# Reviewing a minibinder for alpha N-terminal protein methyltransferase 1

The target is alpha N-terminal protein methyltransferase 1 from Dothideomycetes.

Target sequence: MSSPKRKSYELDSAESEPSKKTKLSSDEESEASEIPISNPNAAPDSRIDHKAAIAYWSGTEATVSGVLGGFPEVSRVDIQGSSNFLAKLRRSSKHHPTSKKLRRAADCGAGIGRITEGLLSQVAEVVDIVEPVESFTDAIKGKPGIGEIFNVGLEAWHPDRDGLGPYDLIWNQWCVGQLTDVQLVVYLKRMIRVLSEGGWIVVKENLSNHNLGEDVFDSEDSSVTRTDTKFRELFEKAGLKLVSTELQRGMPKGLYPVRAYALQPR

Starting minibinder sequence: MFGFSNLRFTRPEIRFMIRILTALLKSGKLSPSERFFAKSAAHMLRRYLDNGGDDGDIDADSIALIVRFIEKMLS

Structure prediction before any mutation:
Amino acid sequence: MSSPKRKSYELDSAESEPSKKTKLSSDEESEASEIPISNPNAAPDSRIDHKAAIAYWSGTEATVSGVLGGFPEVSRVDIQGSSNFLAKLRRSSKHHPTSKKLRRAADCGAGIGRITEGLLSQVAEVVDIVEPVESFTDAIKGKPGIGEIFNVGLEAWHPDRDGLGPYDLIWNQWCVGQLTDVQLVVYLKRMIRVLSEGGWIVVKENLSNHNLGEDVFDSEDSSVTRTDTKFRELFEKAGLKLVSTELQRGMPKGLYPVRAYALQPR
Amino acid sequence: MFGFSNLRFTRPEIRFMIRILTALLKSGKLSPSERFFAKSAAHMLRRYLDNGGDDGDIDADSIALIVRFIEKMLS
Repeated sequence: MSSPKRKSYELDSAESEPSKKTKLSSDEESEASEIPISNPNAAPDSRIDHKAAIAYWSGTEATVSGVLGGFPEVSRVDIQGSSNFLAKLRRSSKHHPTSKKLRRAADCGAGIGRITEGLLSQVAEVVDIVEPVESFTDAIKGKPGIGEIFNVGLEAWHPDRDGLGPYDLIWNQWCVGQLTDVQLVVYLKRMIRVLSEGGWIVVKENLSNHNLGEDVFDSEDSSVTRTDTKFRELFEKAGLKLVSTELQRGMPKGLYPVRAYALQPR
Repeated sequence: MFGFSNLRFTRPEIRFMIRILTALLKSGKLSPSERFFAKSAAHMLRRYLDNGGDDGDIDADSIALIVRFIEKMLS
């Protein structure tokens, strides 16, 4: 691991010709005009517009390339870290030891099923899929071990009303930033109701490293990147205790830190 | 070390990479993990520019990953 004394990265006037198709300024203006005017000084989570987020996601086409070719190094490090994290939880578990399969898990914000294929379907008999973008889930339909597929956002997923579960593991990765703080607390309370005895709710997310210790709103996709402190506060409000947490090691230097949280009802 | 003080990306080129990453994020074509990387990469590049290029957290391997990601997503 190199942590050498860093030299300035000097940027000179040499230019690459940007494509007009990039339209960074235009995209910002277009996004602002397509969503309700929000108070720019409001807390980052209150600026989320679910309709804009759904519109953003619904314009996407799933590809195998997006799973296999986009970031094999990052995906491999992430999956290995998640596997190790879960194994540690299960080694100390009376209800869900590593010696037997979990009966049912949920992959929330599943995308094209990267985590399901790389981890969850290997440790659970059935994996339900929650992913609002239908074209993403087309890639995993009908595969062995895939249970129900819910093409809804997390705020609209109500497994408690559908008689589903109980879930031994509910995995939320790189997706809860689409929920406001209030919505996340409500969602987590709902997940408690469908969690099996000794099961876990896992949240694995990038963390804000803002200089002022604040959450960061990302206008590009209408999401919030939360601080560790904010996540712990929301978990407590939801009636969850933190039973284990781990910072993901091996990520490229300079990326947002990624942290896994294992949660159970208090 | 090789590459750190000899990175060849100018500030306009770094800004261009940020514009591409944000356009990809707005496109709806990125999976959740790709969005994580794109947001993290854009954040890292913005911090680099804000620190006048003195942030020791950007190395050649990270830049190469960002370039490869952009090339892959635009192909």

Every structure and every effect on binding described here is computed, not measured in an experiment.

## Aspartate 54 to glutamine

The starting design serves as the template, the best design so far, against which a variant is compared. Its Asp54 sits in a loop and has no stable contact with the target.

With glutamine there, predicted binding is unchanged and the template stays. Gln54 finds no partner either, so the lost charge probably matters little. The pose shifts, and binder Phe36 loses contact with target Leu255.

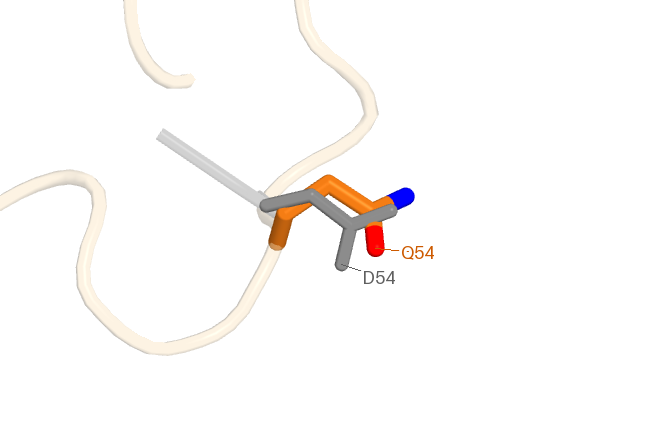
Aspartate 54 to glutamine, with the old binder overlaid on the new pose, the old side chain gray and the new one orange; target residues would be blue, but none is near enough to draw. Each close-up shows one of several predicted models, with close polar atoms joined by dashes; only those that persist from model to model count as bonds in the text.

## Histidine 43 to tyrosine

Binder His43, in helix 2, hydrogen-bonds to target Asn209 and rests against target Tyr256.

Predicted binding is about the same, and the swap is not kept. In a shifted pose, the tyrosine still meets target Tyr256 but makes no bond to Asn209. That bond appears to be dispensable.

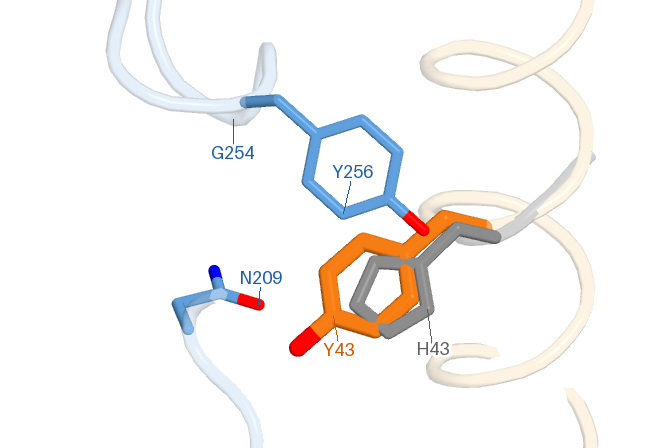
Histidine 43 to tyrosine near target Asn209, Gly254 and Tyr256, with the old binder overlaid on the new pose.

## Phenylalanine 37 to tyrosine

Also in helix 2, binder Phe37 lies against a hydrophobic patch formed by target Phe71, Val74 and Leu255.

The swap leaves predicted binding unchanged, so the template stands. Although the binder adopts a different pose, Tyr37 touches the same residues. The aromatic ring probably does the work, with the hydroxyl adding no evident benefit.

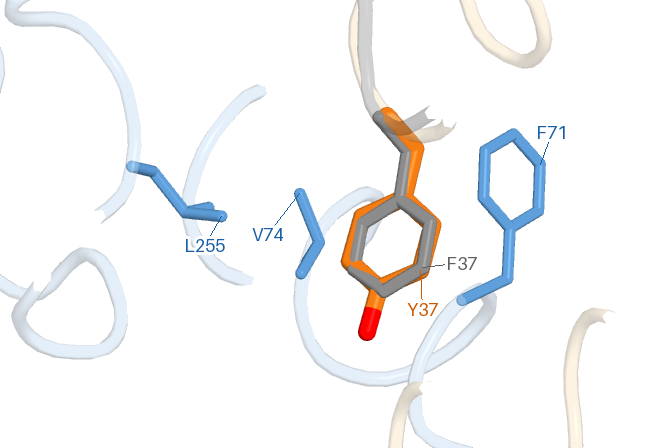
Phenylalanine 37 to tyrosine beside target Phe71, Val74 and Leu255, with the old binder overlaid on the new pose.

## Glycine 28 to aspartate

Binder Gly28 lies in the loop between helices 1 and 2, where its backbone hydrogen-bonds to target Thr60.

Predicted binding is weaker, and the variant is dropped. It cannot be placed reliably on the target, so its contacts are unknown. Glycine allows close approach and unusual backbone angles; aspartate may crowd the target or strain the turn.

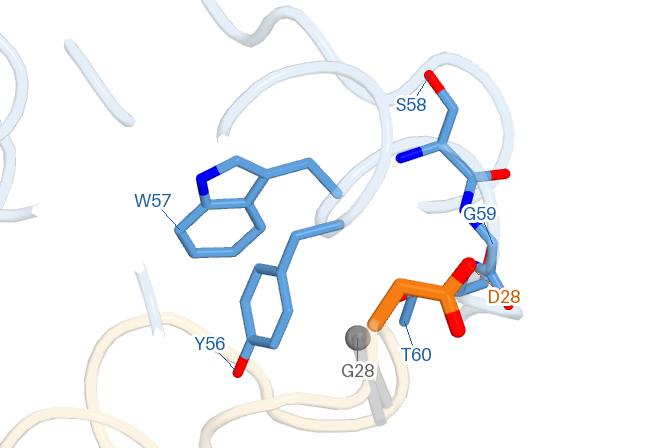
Glycine 28 to aspartate near target Tyr56, Trp57 and Thr60, with the variant overlaid on the earlier design's pose.

## Lysine 39 to phenylalanine and phenylalanine 69 to tryptophan

From helix 2, binder Lys39 forms a salt bridge with target Asp221, hydrogen-bonds to Ser223 and touches Asp218. Binder Phe69, in helix 3, leans on target Phe71.

Together the swaps reduce predicted binding, and neither is kept. No dependable pose emerges. A phenyl ring cannot replace lysine's charge among the target's aspartates, which is a plausible cause, but the bulkier tryptophan could also be responsible.

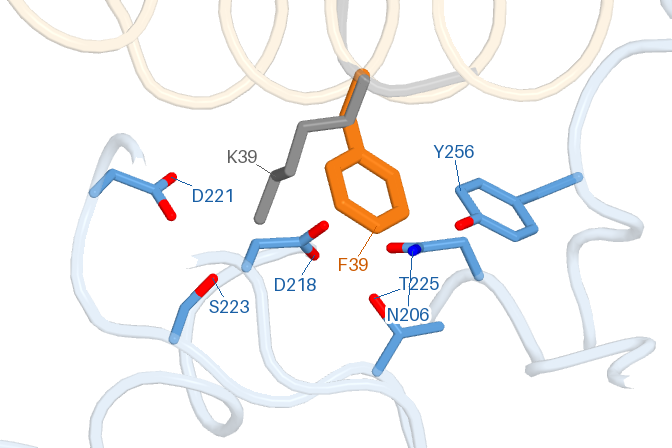
Lysine 39 to phenylalanine near target Asp218, Asp221 and Ser223, with the variant overlaid on the earlier design's pose.

## Lysine 26 to leucine and lysine 39 to methionine

Binder Lys26, in helix 1, lies against target Glu220, while binder Lys39 engages target Asp218, Asp221 and Ser223.

This variant also has weaker predicted binding and is set aside. Its placement is uncertain. Methionine roughly preserves lysine's shape, but both swaps remove positive charge facing an acidic stretch of the target. That may explain the loss, though neither swap is tested alone.

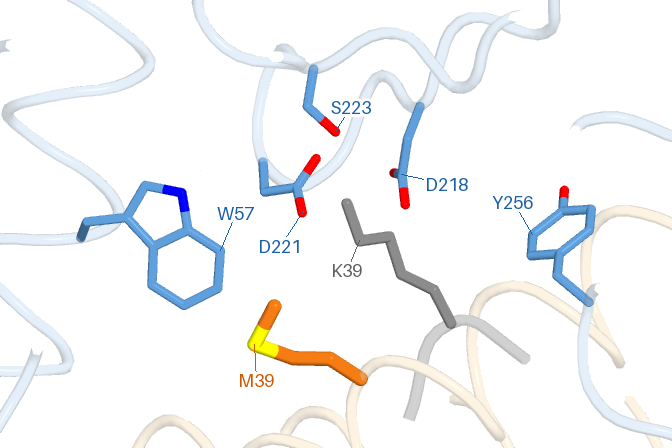
Lysine 39 to methionine, shown with target Asp218, Asp221 and Ser223.

## Phenylalanine 4 to asparagine

Binder Phe4, in the N-terminal loop, makes no lasting contact with the target.

Predicted binding holds steady, and the template is retained. Asn4 likewise stays clear of the target, which probably explains why so different a side chain is tolerated. The pose moves, and binder Phe36 comes away from target Leu255.

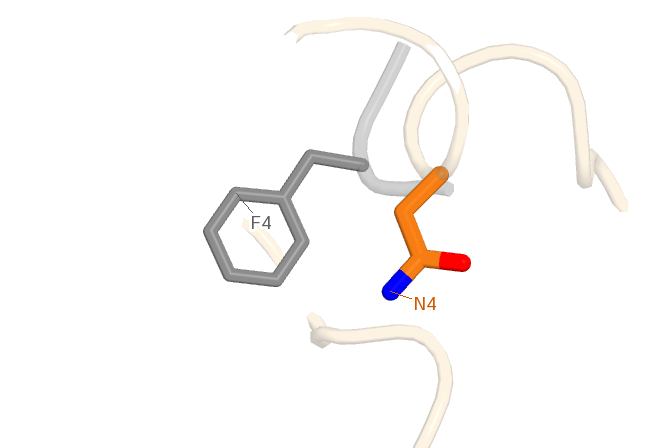
Phenylalanine 4 to asparagine, with the old binder overlaid on the new pose and no target residue near enough to draw.

## Leucine 7 to arginine and serine 40 to lysine

Binder Leu7 is a loop residue without a regular partner on the target. Binder Ser40, in helix 2, nestles against target Leu255 and Tyr256 and hydrogen-bonds to the Tyr256 backbone.

Predicted binding is reduced, so both swaps are discarded. The model gives no trustworthy pose. A long, charged lysine may not fit where serine approaches the target's backbone, although an effect of Arg7 cannot be excluded.

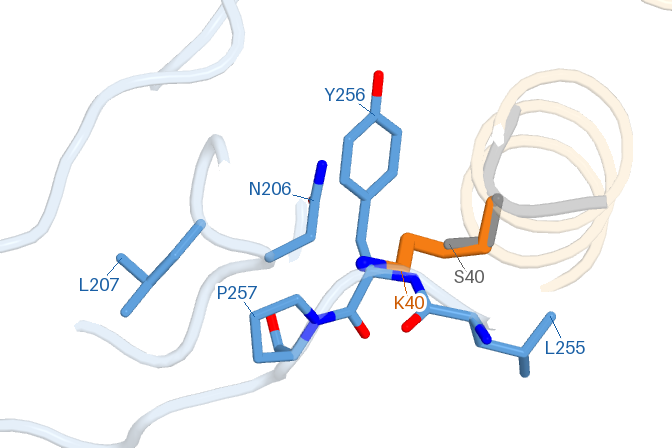
Serine 40 to lysine near target Asn206, Leu255 and Tyr256, with the variant overlaid on the earlier design's pose.

## Phenylalanine 37 to histidine and arginine 46 to isoleucine

Both positions are in the binder's helix 2. Phe37 covers target Phe71, Val74 and Leu255, and Arg46 forms a salt bridge with target Glu220.

The pair weakens predicted binding and is not carried forward. The variant has no well-defined position on the target. Histidine is smaller and more polar than the rings tolerated at position 37, and isoleucine cannot pair with a glutamate, so either could account for the decline.

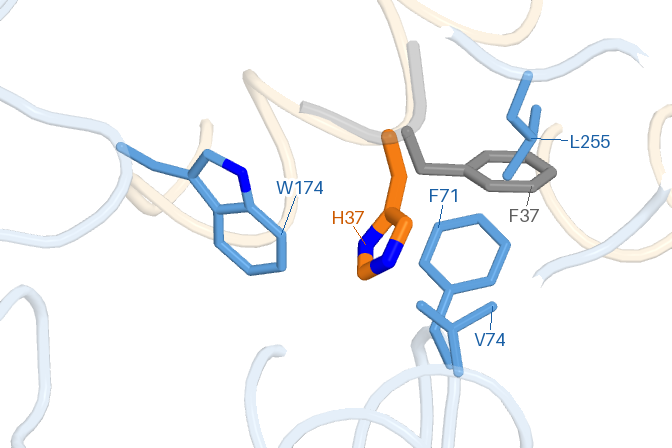
Phenylalanine 37 to histidine beside target Phe71, Val74 and Leu255, with the variant overlaid on the earlier design's pose.

## Arginine 11 to methionine

Binder Arg11 sits in helix 1 and has no consistent contact with the target.

Predicted binding is stronger, and this variant becomes the template. Met11 has no stable target contact either, but the pose shifts and contacts appear elsewhere: binder Lys29 with target Val64, binder Leu65 with target Phe71, and binder Leu74 with target Trp57. The effect is probably indirect, and the contacts do not reveal how the swap brings it about.

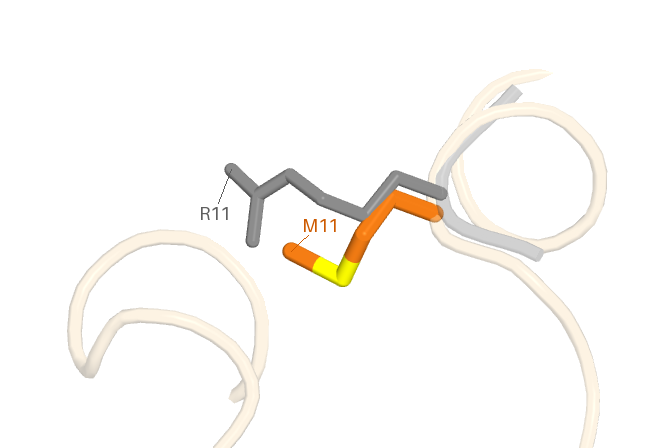
Arginine 11 to methionine, with the old binder overlaid on the new pose and no target residue near enough to draw.

## Phenylalanine 37 to arginine and leucine 74 to alanine

In the new template, binder Phe37 still sits on target Phe71, Val74 and Leu255. Binder Leu74, at the end of helix 3, touches target Trp57.

Predicted binding is much weaker, and the variant is rejected. No reliable pose is found. Arginine would bring a charge into a hydrophobic patch, and alanine would offer less surface to target Trp57. Both could contribute, in unknown proportions.

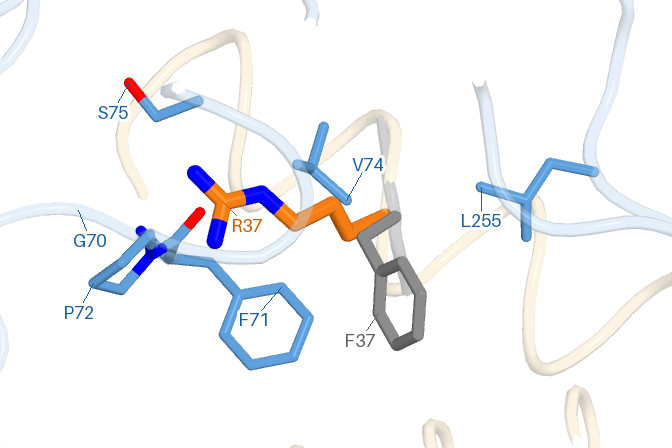
Phenylalanine 37 to arginine near target Phe71, Val74 and Leu255, with the variant overlaid on the earlier design's pose.

## Leucine 65 to alanine

Binder Leu65, in helix 3, contacts target Phe71, Glu73 and Pro252.

Despite the smaller side chain, predicted binding is unchanged; the template keeps leucine. The binder shifts so that Ala65 meets target Gly69 and Gly70. Binder Lys29 leaves target Val64, binder Leu74 leaves target Trp57, and binder Arg68 loses its salt bridge to target Glu73. This part of the interface seems able to rearrange at little cost.

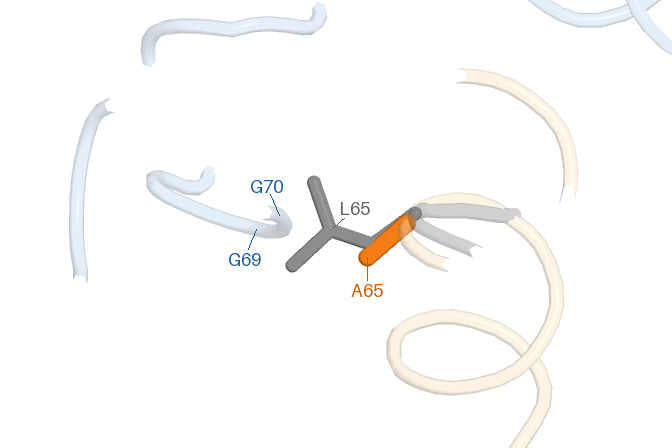
Leucine 65 to alanine beside target Gly69 and Gly70, with the old binder overlaid on the new pose.

## Leucine 30 to alanine and serine 33 to leucine

Binder Leu30, in the loop before helix 2, only grazes target Phe136. Binder Ser33, early in that helix, touches target Arg114 and Trp174.

Predicted binding is greatly improved, and the template takes on both swaps alongside Met11. Ala30 remains at the fringe of target Phe136. Leu33 keeps the serine's partners and also reaches target Phe71, Val74 and Ser75. Leucine plausibly fills hydrophobic space that serine leaves open, but the gain belongs to the pair, since neither swap is tried alone.

The pose also shifts. Binder Glu13 gains a salt bridge to target Lys51 and contact with Ile54, and binder Glu34 hydrogen-bonds to the backbone of target Val67. Binder Lys29 loses contact with target Val64, and binder His43 gives up its bond to target Asn209.

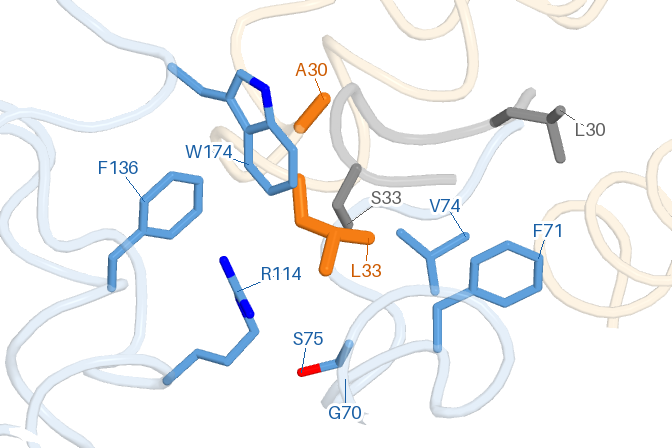
Serine 33 to leucine and leucine 30 to alanine, shown with target Phe71, Val74, Ser75, Arg114, Phe136 and Trp174.

## Leucine 25 to isoleucine

In helix 1 of this template, binder Leu25 rests against target Glu220.

Isoleucine makes no clear difference to predicted binding and is not adopted. Ile25 touches target Glu220 and Asp221 in a shifted pose. Binder Lys39 gains a salt bridge to target Asp218, while binder Glu34 loses its hydrogen bonding to the backbone of target Val67 and Leu68. These gains and losses may roughly cancel.

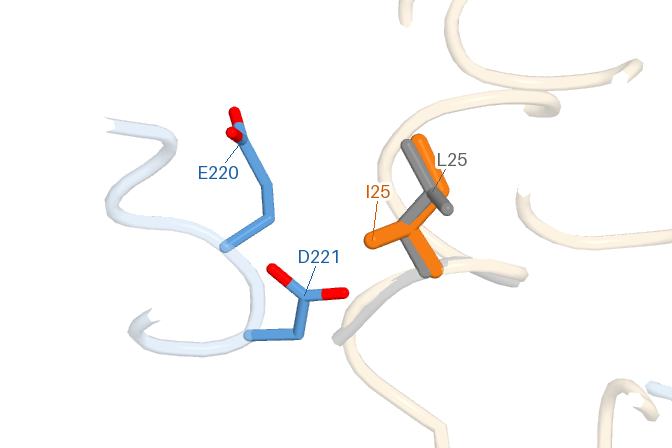
Leucine 25 to isoleucine beside target Glu220 and Asp221, with the old binder overlaid on the new pose.

## Histidine 43 to asparagine

Binder His43 now contacts only target Tyr256.

Predicted binding is again unchanged, and histidine stays. The pose shifts, with Asn43 still against target Tyr256. Since tyrosine is also tolerated in the starting design, this position seems to require neither a particular size nor a ring.

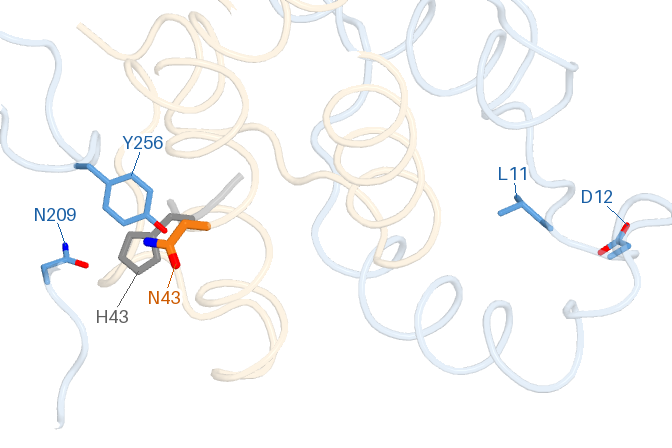
Histidine 43 to asparagine, shown with target Asn209 and Tyr256.

## The best design and what the target asks of a binder

The best design carries arginine 11 to methionine, leucine 30 to alanine and serine 33 to leucine. Its predicted binding is much stronger than that of the starting design, and its interface is modelled with confidence.

Final sequence: MFGFSNLRFTMPEIRFMIRILTALLKSGKASPLERFFAKSAAHMLRRYLDNGGDDGDIDADSIALIVRFIEKMLS

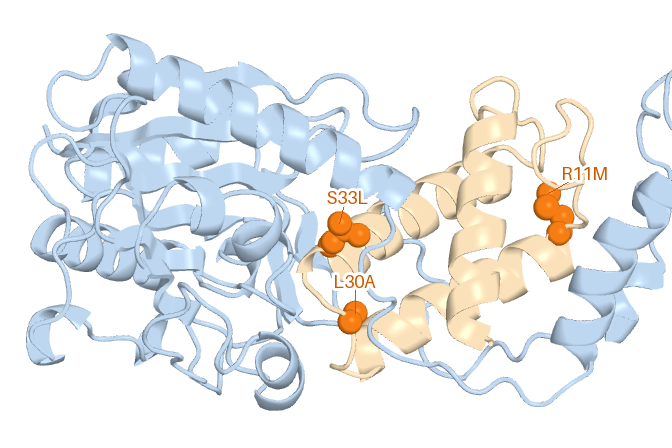
The whole final complex, with the target pale blue, the binder pale orange and the side chains that differ from the start as orange spheres.

The predictions favor a hydrophobic core on binder helix 2. Leu33, introduced with Ala30, joins Phe36 and Phe37 in covering target Phe71, Val74, Trp174 and Leu255. Position 37 accepts phenylalanine or tyrosine, whereas the paired swaps that put histidine or arginine there reduce predicted binding.

Beside that core, the predictions favor positive side chains facing the target's acidic stretch: binder Arg35 and Lys39 pair with target Asp221, and binder Arg46 with target Glu220. Binder Ser40 suits the close approach to the backbone of target Tyr256. The flanking helices add further salt bridges, from binder Glu13 to target Lys51 and from binder Arg68 and Lys72 to target Glu73. Methionine is favored over arginine at binder position 11, apparently indirectly, while positions 4, 25, 43, 54 and 65 tolerate the swaps tried.

The predictions argue against aspartate in place of binder Gly28. More tentatively, because the evidence comes from paired swaps, they argue against putting charge in the hydrophobic core, a long side chain at position 40, or hydrophobic residues in place of the basic ones that face the target's acids.